User: How does this nanobody sit on its target, a probable 3-hydroxyacyl-CoA dehydrogenase from Deinococcus radiodurans?

Target: MKIKKAAVIGAGVMGAAIAAQLANAGIPVLLLDIVLPDKPDRNFLAKAGVERALKARPAAFMDNDRARLIEVGNLEDDLKKLKDVDWVLEAIIEKLDAKHDLWEKVEKVVKKTAIISSNSSGIPMHLQIEGRSEDFQRRFVGAHFFNPPRYLHLLEVIPTDKTDPQVVKDFSEFAEHTLGKGVVVANDVPGFVANRIGVYGIVRAMQHMEKYGLTPAEVDQLTGPALGRASSATFRTADLSGLDIISHVATDIGGVTPDDEDFTLTESFKNMVAGGILGDKSGSGFYKKTKDEKARPRFSTTCKPANTKTRARCACPPWTPRANLSPSATPCTPWKARKATSCAPP

Starting nanobody: EVQLVESGGGLVQPGGSLRLSCAASGFTFSFYAMSWYRQAPGKGRELVAFISSGGSTSYADSVKGRFTISRDNAKNTLYLQMNSLRPEDTAVYYCASPNKEDESGIYTGYWGQGTLVTVSS

Co-folded model of the target and the binder:
Amino acid sequence: MKIKKAAVIGAGVMGAAIAAQLANAGIPVLLLDIVLPDKPDRNFLAKAGVERALKARPAAFMDNDRARLIEVGNLEDDLKKLKDVDWVLEAIIEKLDAKHDLWEKVEKVVKKTAIISSNSSGIPMHLQIEGRSEDFQRRFVGAHFFNPPRYLHLLEVIPTDKTDPQVVKDFSEFAEHTLGKGVVVANDVPGFVANRIGVYGIVRAMQHMEKYGLTPAEVDQLTGPALGRASSATFRTADLSGLDIISHVATDIGGVTPDDEDFTLTESFKNMVAGGILGDKSGSGFYKKTKDEKARPRFSTTCKPANTKTRARCACPPWTPRANLSPSATPCTPWKARKATSCAPP
Amino acid sequence: EVQLVESGGGLVQPGGSLRLSCAASGFTFSFYAMSWYRQAPGKGRELVAFISSGGSTSYADSVKGRFTISRDNAKNTLYLQMNSLRPEDTAVYYCASPNKEDESGIYTGYWGQGTLVTVSS
């Protein structure tokens, strides 16, 4: 399936910026929003979105002439035009009821071959498709852009249990080859590795581990199922997802919001990634897979802290909680990241 | 220009019933989803019931089985049938069209003035 024309529904900050990025890629875009009854121009919101994108800093359009690829409209007059698009992306208000009402209308008019997506980061994709036909549900996939879409290379592709795998493949190829995105396929549950909330939690856990001299195993004991997270705890989840992916997401977010220390990677983590210590896919991460043939999904062994550490060699620097401090209550030095050349504790 | 005018509130005994109405004008009522919200004294507004433009409904857990939302698109009117009323249902009830958000992401939907429901012995 080729995406030759798209629709973006919702002309707020994200919707207009995504429409601009589609236009940069040469894709004709139908940009729709609601009618404001107090405005004589029924397309007021969509036009305002394009105007804001034309004035955006950093620039949303590679060339302002690209705005000619954006056709503005409104949901009352122009919803029927969805019969002509290959991809519908929703970027409206973050209220489940509003999204249900939209999808009910979209289902009635959209091309049967179209891919249907939401840019939501806060409302699970499986909840949005409740009440839709099986055919609609098979073609629905989350597509979460990062703000600003032109400059942040990552795109999260979030299938539901109902999403056709071929739709995931076709959409991911479009996003990679036409939009130039680095695609990450993410779960539709709070396994947040590929979205802002999940990466925030992992980065904050790394910062606090170094501050308080804890091991990855100790942090995972405190942050796992008891906090409503997936059965894999924080650092085990990071190893499953890939430390290079986490690094890329955190770096992209930090590049756009440099004052937000919540996304500042620790030096030890940066050294792990630079050294090729990338989690389960590389054989080691915060936990190391050992030759003793222990099966996944068991935890990889931890670095060798001074206490109840694993028997396996840690690819991460050994954790020695108080090795670098004199007696007692002084916090340990920062957790020592696994370096390709060093396994020293923080 | 957009007007949402609630009516039908009043004083009722526990276990009683009321039917609220909301007359809508100034927009294409049949195209939009509608909601009832309520606000008890000293509390924030909470969603009570939702109805899509196509008639699909949902309810807050606290009112399921007791309240029924409906709409008459020919009359541009939203309804809330409230049965088995409890003192905890005492609130100002608002008709709302919650589909609008400003450019900063702040929700700015259209609201009625509200109608008071008091459930008291």
């Amino acid at each position: 399936m080729k995406i030759k024309k798209a629709a973006v529904i919702g002309a707020g900050v994200m919707g207009a910026a995504i429409a601009a990025q589609l236009a940069n890629a040469g894709i004709p875009v139908l940009l729709l929003d609601i009618v404001l009854p107090d405005k004589p121009d029924r397309n007021f919101l969509a036009k305002a979105g394009v105007e804001r994108a034309l004035k955006a800093r950093p620039a949303a359009f590679m060339d302002n002439d690209r705005a000619r690829l954006i056709e503005v409209g409104n949901l009352e007059d122009d919803l029927k035009k969805l019969k002509d698009v290959d991809w519908v992306l929703e970027a409206i208000i973050e209220k489940l009821d509003a999204k249900h009402d939209l999808w009910e209308k979209v289902e009635k008019v959209v091309k049967k071959t179209a891919i249907i997506s939401s840019n939501s980061s806060g409302i699970p994709m499986h909840l949005q498709i409740e009440g839709r036909s099986e055919d609609f549900q098979r073609r629905f996939v989350g597509a979460h852009f990062f703000n600003p879409p032109r400059y942040l290379h990552l795109l999260e592709v979030i299938p539901t249990d109902k999403t056709d795998p071929q739709v995931v493949k076709d959409f991911s190829e479009f996003a990679e080859h036409t939009l130039g995105k680095g695609v990450v396929v993410a779960n539709d549950v709070p396994g947040f590795v590929a979205n802002r909330i999940g990466v925030y939690g992992i980065v904050r856990a790394m910062q606090h581990m170094e501050k308080y001299g804890l091991t990855p195993a100790e942090v995972d004991q405190l942050t796992g199922p008891a906090l409503g997270r997936a059965s894999s705890a924080t650092f085990r989840t990071a190893d499953l997802s890939g430390l290079d992916i986490i690094s890329h997401v955190a770096t992209d977010i930090g590049g756009v919001t440099p004052d937000d220390e919540d996304f500042t990677l620790t030096e030890s983590f940066k050294n792990m990634v630079a050294g090729g210590i990338l989690g389960d896919k590389s054989g080691s991460g915060f936990y190391k897979k050992t030759k003793d043939e222990k099966a996944r999904p068991r935890f990889s062994t931890t670095c060798k802290p001074a206490n109840t550490k694993t028997r396996a060699r840690c690819a991460c620097p050994p954790w020695t909680p108080r090795a670098n401090l004199s007696p007692s209550a002084t916090p340990c030095t920062p957790w020592k990241a696994r370096k390709a050349t060093s396994c020293a504790p923080p | 220009e957009v007007q949402l005018v609630e009516s039908g509130g009043g004083l009722v005994q526990p276990g009683g019933s009321l039917r609220l109405s909301c007359a809508a004008s100034g927009f294409t009522f049949s195209f939009y989803a509608m909601s009832w919200y309520r606000q008890a004294p000293g509390k924030g507004r909470e969603l009570v019931a939702f109805i899509s433009s196509g008639g699909s409904t949902s309810y807050a857990d606290s009112v399921k089985g007791r309240f029924t939302i409906s709409r008459d698109n020919a009359k541009n009117t939203l309804y809330l049938q409230m049965n088995s009323l409890r003192p905890e249902d005492t609130a100002v009830y608002y008709c709302a069209s919650p589909n609008k958000e400003d450019e900063s992401g702040i929700y700015t939907g259209y609201w009625g003035q509200g109608t008071l429901v008091t459930v008291s012995s």

Model: All structures and binding effects here are computed, not measured. With each chain numbered sequentially, CDR1 lies against target Ile34, Leu75, Glu76, Asp101 and Lys105. CDR2 meets a target helix bearing Asp97, Asp101 and Glu104, while CDR3 rests on target loops at Ile34, Leu36 and Ile93.

User: Binder Phe50 rests against target Asp97. Does Phe50 to Asn push affinity up or down?

Model: Neither direction, the predictions suggest, so the parent sequence stays. Asn50 only grazes Asp97, and the pose shifts. New contacts, including a hydrogen bond from the binder's Gly54 backbone to target Glu104, may compensate.

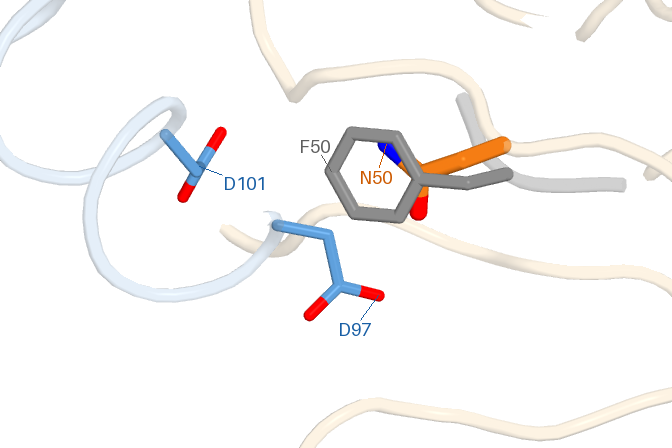
Phe50 to Asn beside target Asp97 and Asp101, with the old side chain gray, the new one orange and target residues blue. Throughout, dashed lines are the polar contacts of just the one model drawn; the text follows the consensus of the predictions, so the two can differ.

User: Binder Tyr110 brushes target Leu36 and Pro37. Does Tyr110 to Arg, together with Phe50 to Lys beside target Asp97, weaken or strengthen binding?

Model: It weakens predicted binding. No reliable pose emerges to explain why, and neither edit can be singled out.

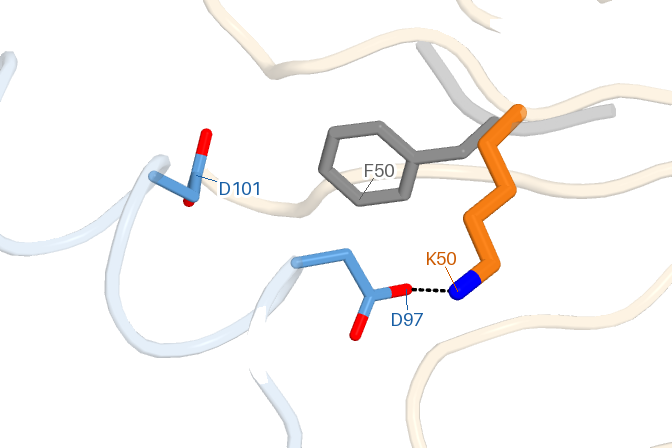
Phe50 to Lys with target Asp97 and Asp101.

User: In CDR3, Asn99 lightly touches target Ile34, Ile93 and Ala98, while Gly109 has no steady partner. Is binding enhanced by Asn99 to Trp plus Gly109 to Asp?

Model: Yes, enhanced in the prediction, and both edits enter the parent sequence. Trp99 nestles against target Ile34, Leu75 and Ile92, and Asp109 forms a salt bridge with target Lys95. Covering hydrophobic surface and pairing charges could each help, though their shares are unknown.

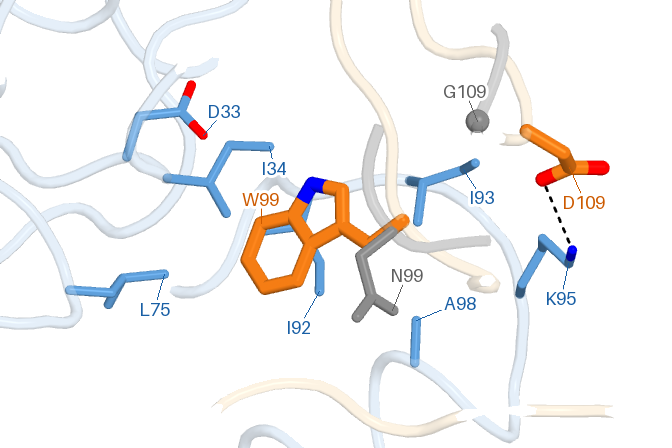
Asn99 to Trp and Gly109 to Asp with target Ile34, Leu75, Ile92 and Lys95.

User: Binder Glu101 contacts target Ile34 and Leu45, near the similarly charged Asp33. I'd welcome your opinion on whether Glu101 to Arg moves affinity up or down.

Model: Computed affinity stays about level, so Glu101 remains. Arg101 forms a salt bridge with target Asp33 and still touches Leu45, but it also approaches target Arg52. It may simply trade one repulsion for another.

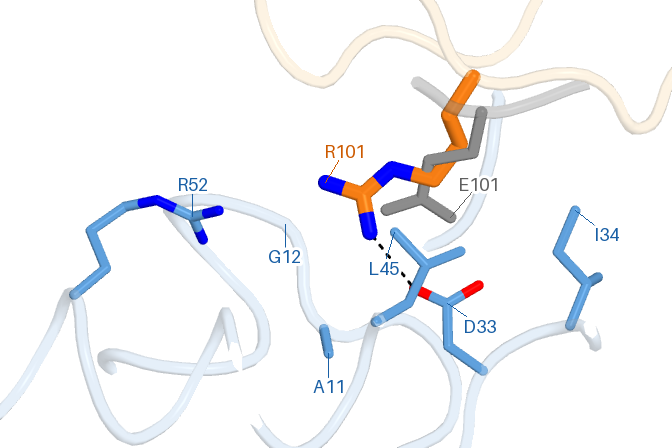
Glu101 to Arg with target Asp33, Leu45 and Arg52.

User: Ser52 in CDR2 hydrogen-bonds to target Glu104. Does Ser52 to Glu weaken or strengthen binding?

Model: It greatly weakens predicted binding, leaving no dependable pose. A longer, negative side chain probably fits poorly against this acidic helix.

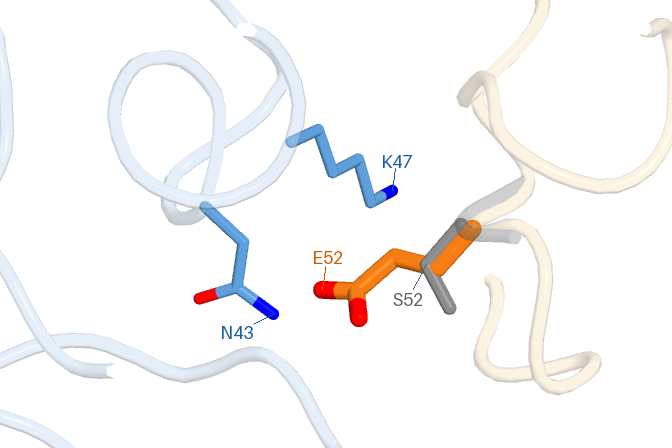
Ser52 to Glu with target Asn43 and Lys47, the parent overlaid on the variant's pose.

User: Binder Phe31 lies against target Leu75, Glu76 and Lys105, and binder Asp109 pairs with target Lys95. Is binding enhanced by Phe31 to Tyr plus Asp109 to Gly?

Model: No, modelled binding is sharply diminished, and the placement is uncertain. Glycine cannot make the salt bridge, and the added hydroxyl might crowd CDR1's contacts, but this variant cannot separate those effects.

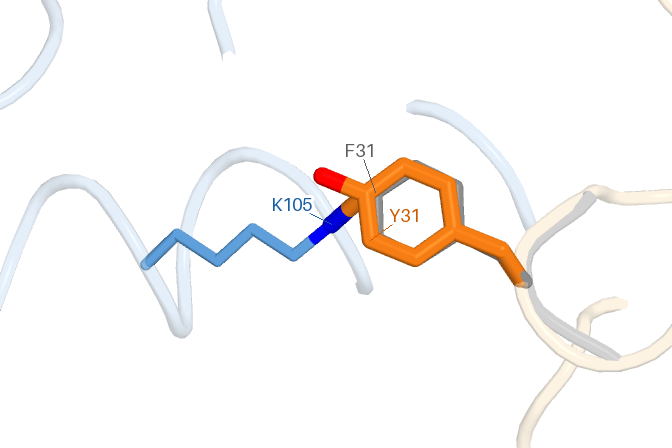
Phe31 to Tyr with target Lys105, the parent overlaid on the variant's pose.

User: Ser53 in CDR2 hydrogen-bonds to target Asp101 and Lys105. Would Ser53 to Thr send affinity up or down?

Model: Far down, by prediction, with no trustworthy pose. The extra methyl group may lack room, or may turn the hydroxyl away from its partners.

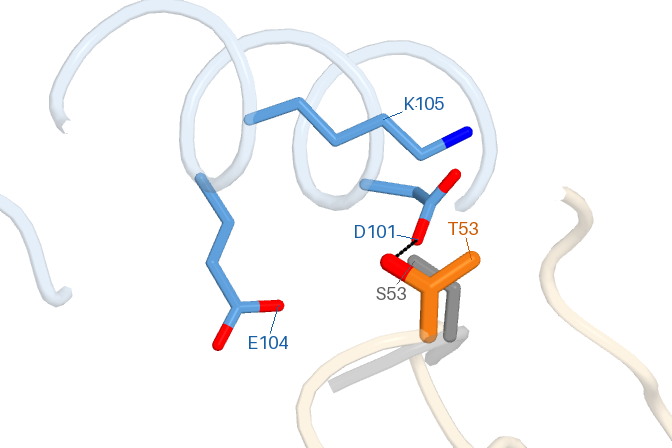
Ser53 to Thr with target Asp101, Glu104 and Lys105.

User: Glu103 in CDR3 touches target Phe44 and forms a salt bridge with target Lys39. Does Glu103 to Tyr weaken or strengthen binding?

Model: It is expected to weaken binding severely. The new contacts are uncertain, but losing the charge pair and adding a bulky ring are both plausible costs.

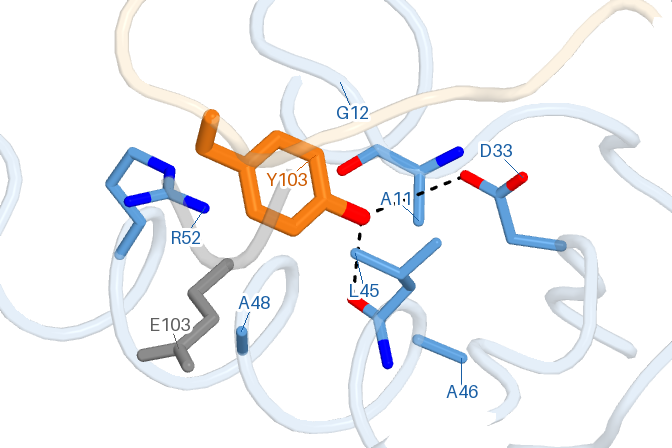
Glu103 to Tyr with target Asp33, Leu45 and Arg52, the parent overlaid on the variant's pose.

User: Returning to binder Ser52 and its hydrogen bond with target Glu104, is binding enhanced by Ser52 to Thr?

Model: Yes, predicted binding is enhanced, and Thr52 joins the parent sequence. It keeps the hydrogen bond while fitting against target His100, Asp101 and Glu104. Its methyl group probably fills spare space without bringing glutamate's charge.

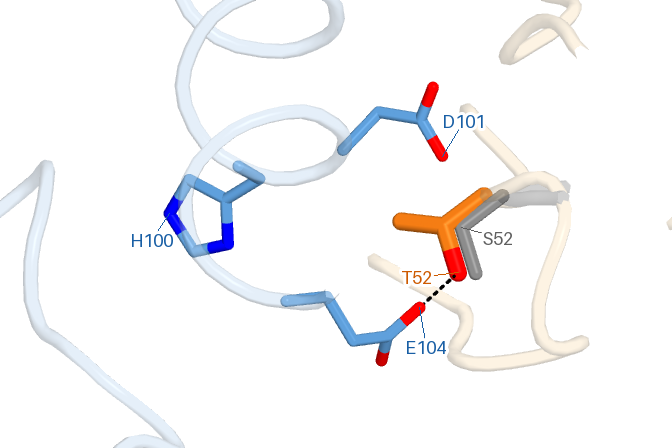
Ser52 to Thr with target His100, Asp101 and Glu104.

User: Ala33 in CDR1 sits against target Asp97 and Asp101, its backbone hydrogen-bonding to the latter. Do you expect Ala33 to His to push affinity up or down?

Model: Steeply down, as computed, and no convincing pose appears. A ring may be too large where the binder's backbone comes so close to the helix.

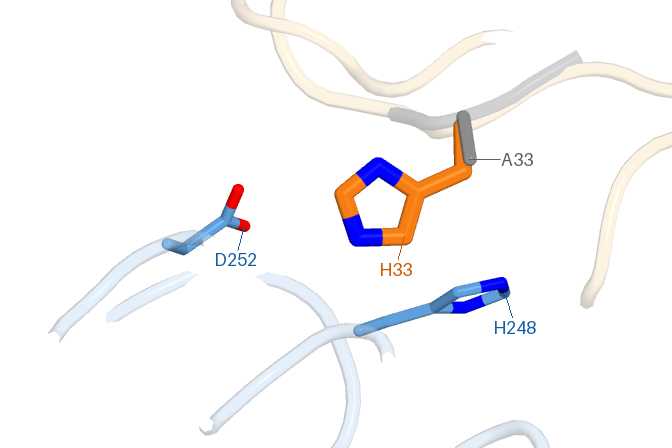
Ala33 to His with target His248 and Asp252, the parent overlaid on the variant's pose.

User: Tyr107 in CDR3 leans on target Ile92 and Ile93 and hydrogen-bonds to the backbone of target Ala91. Does Tyr107 to Phe weaken or strengthen binding?

Model: It weakens modelled binding by a wide margin, with the pose left unsettled. Only the hydroxyl is removed, which suggests that its hydrogen bond helps anchor the ring.

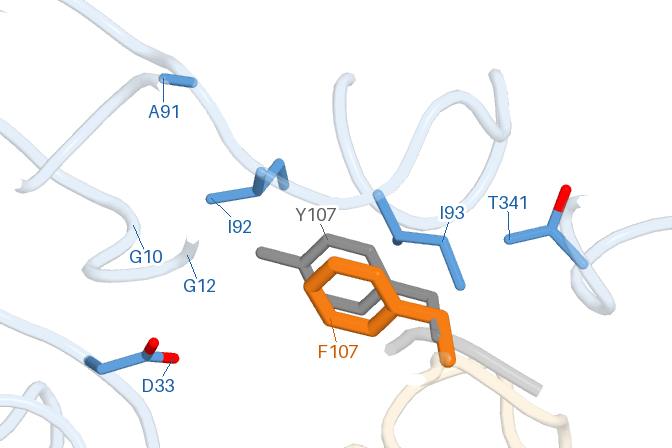
Tyr107 to Phe with target Gly12, Ala91, Ile92 and Ile93.

User: Binder Glu101 now touches target Leu45 and hydrogen-bonds to the target's Gly12 backbone, still near Asp33. Is binding enhanced by Glu101 to His?

Model: Yes, the prediction shows enhanced binding, and the parent sequence takes His101. It contacts target Ala11, Gly12 and Leu45, hydrogen-bonding to Asp33 and the Ala11 backbone. A largely neutral ring probably suits a spot between target Asp33 and Arg52, where glutamate and arginine each meet a like charge.

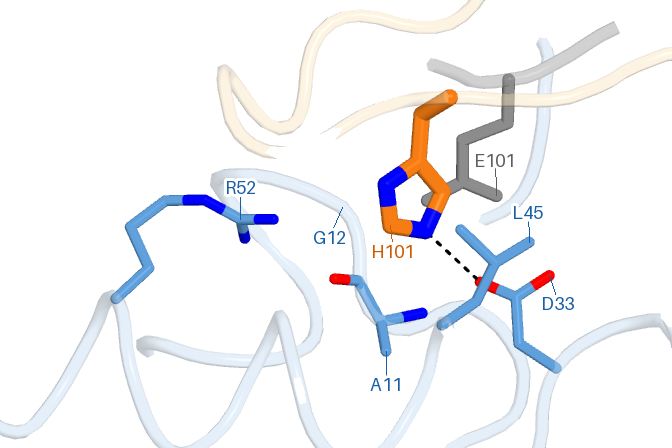
Glu101 to His with target Ala11, Gly12, Asp33, Leu45 and Arg52.

User: Ser56 in CDR2 hydrogen-bonds to target Glu104. In your view, does Ser56 to His take affinity up or down?

Model: Down, in the prediction. His56 keeps that bond and presses against Glu104, but binder Thr52 loses its packing there, and binder Tyr107 loses its bond to target Ala91. Despite new hydrogen bonds elsewhere, the larger side chain may nudge the nanobody out of its better fit.

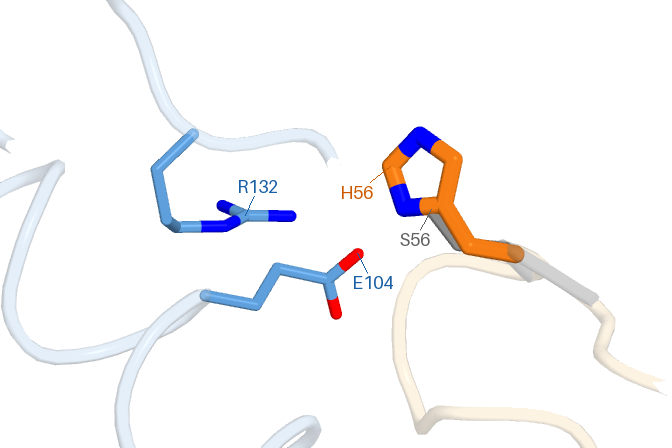
Ser56 to His with target Glu104 and Arg132.

User: Binder Phe27 skims target Pro37, and binder Ile106 just reaches target Val13. Does Phe27 to Arg plus Ile106 to Val weaken or strengthen binding?

Model: Predicted binding is much weaker. Arg27 grazes target Ile34 and Pro37, Val106 makes no lasting contact, and binder Phe31 loses its packing against target Leu75 and Lys105. The edited residues' own contacts explain little. Loop shape might be disturbed, but neither edit is tested alone.

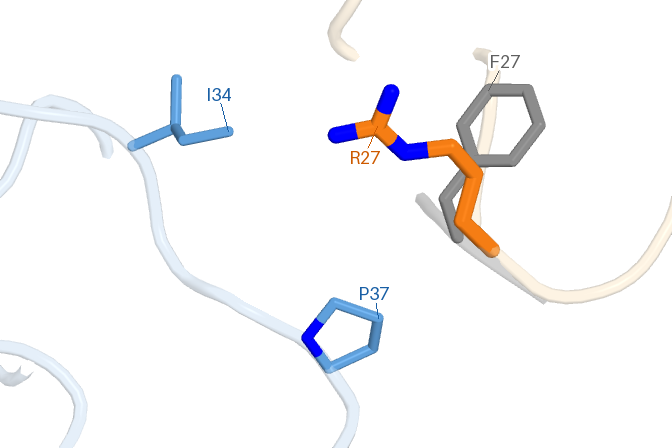
Phe27 to Arg with target Ile34 and Pro37.

User: Which variant ranks highest overall?

Model: The one carrying Ser52 to Thr, Asn99 to Trp, Glu101 to His and Gly109 to Asp. It is predicted to bind far better than the start, with a confidently modelled interface.

Its sequence: EVQLVESGGGLVQPGGSLRLSCAASGFTFSFYAMSWYRQAPGKGRELVAFITSGGSTSYADSVKGRFTISRDNAKNTLYLQMNSLRPEDTAVYYCASPWKHDESGIYTDYWGQGTLVTVSS

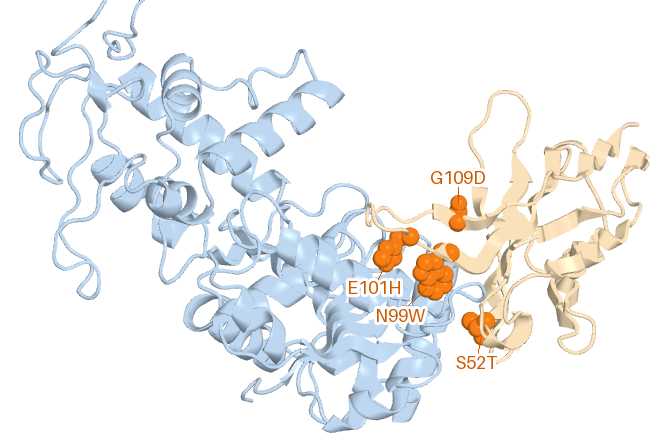
The whole final complex, with the target pale blue, the binder pale orange and side chains that differ from the start as orange spheres.

User: What does this target want from a binder?

Model: Along the target's acidic helix, the predictions favor compact binder residues: alanine at 33, threonine at 52, and serines at 53 and 56. Binder Phe31 supplies aromatic packing nearby, while position 50 accepts either phenylalanine or asparagine.

In CDR3, they favor Trp99 against the target's isoleucines together with Asp109 opposite target Lys95, a hydrogen-bonding histidine at 101, glutamate at 103, and tyrosine with its hydroxyl at 107.

They argue against extra bulk at binder positions 33, 53 and 56, glutamate at 52, tyrosine at 103 and phenylalanine at 107. Even a small edit depends on its surroundings: one added methyl group improves predicted binding at 52 and sharply reduces it at 53.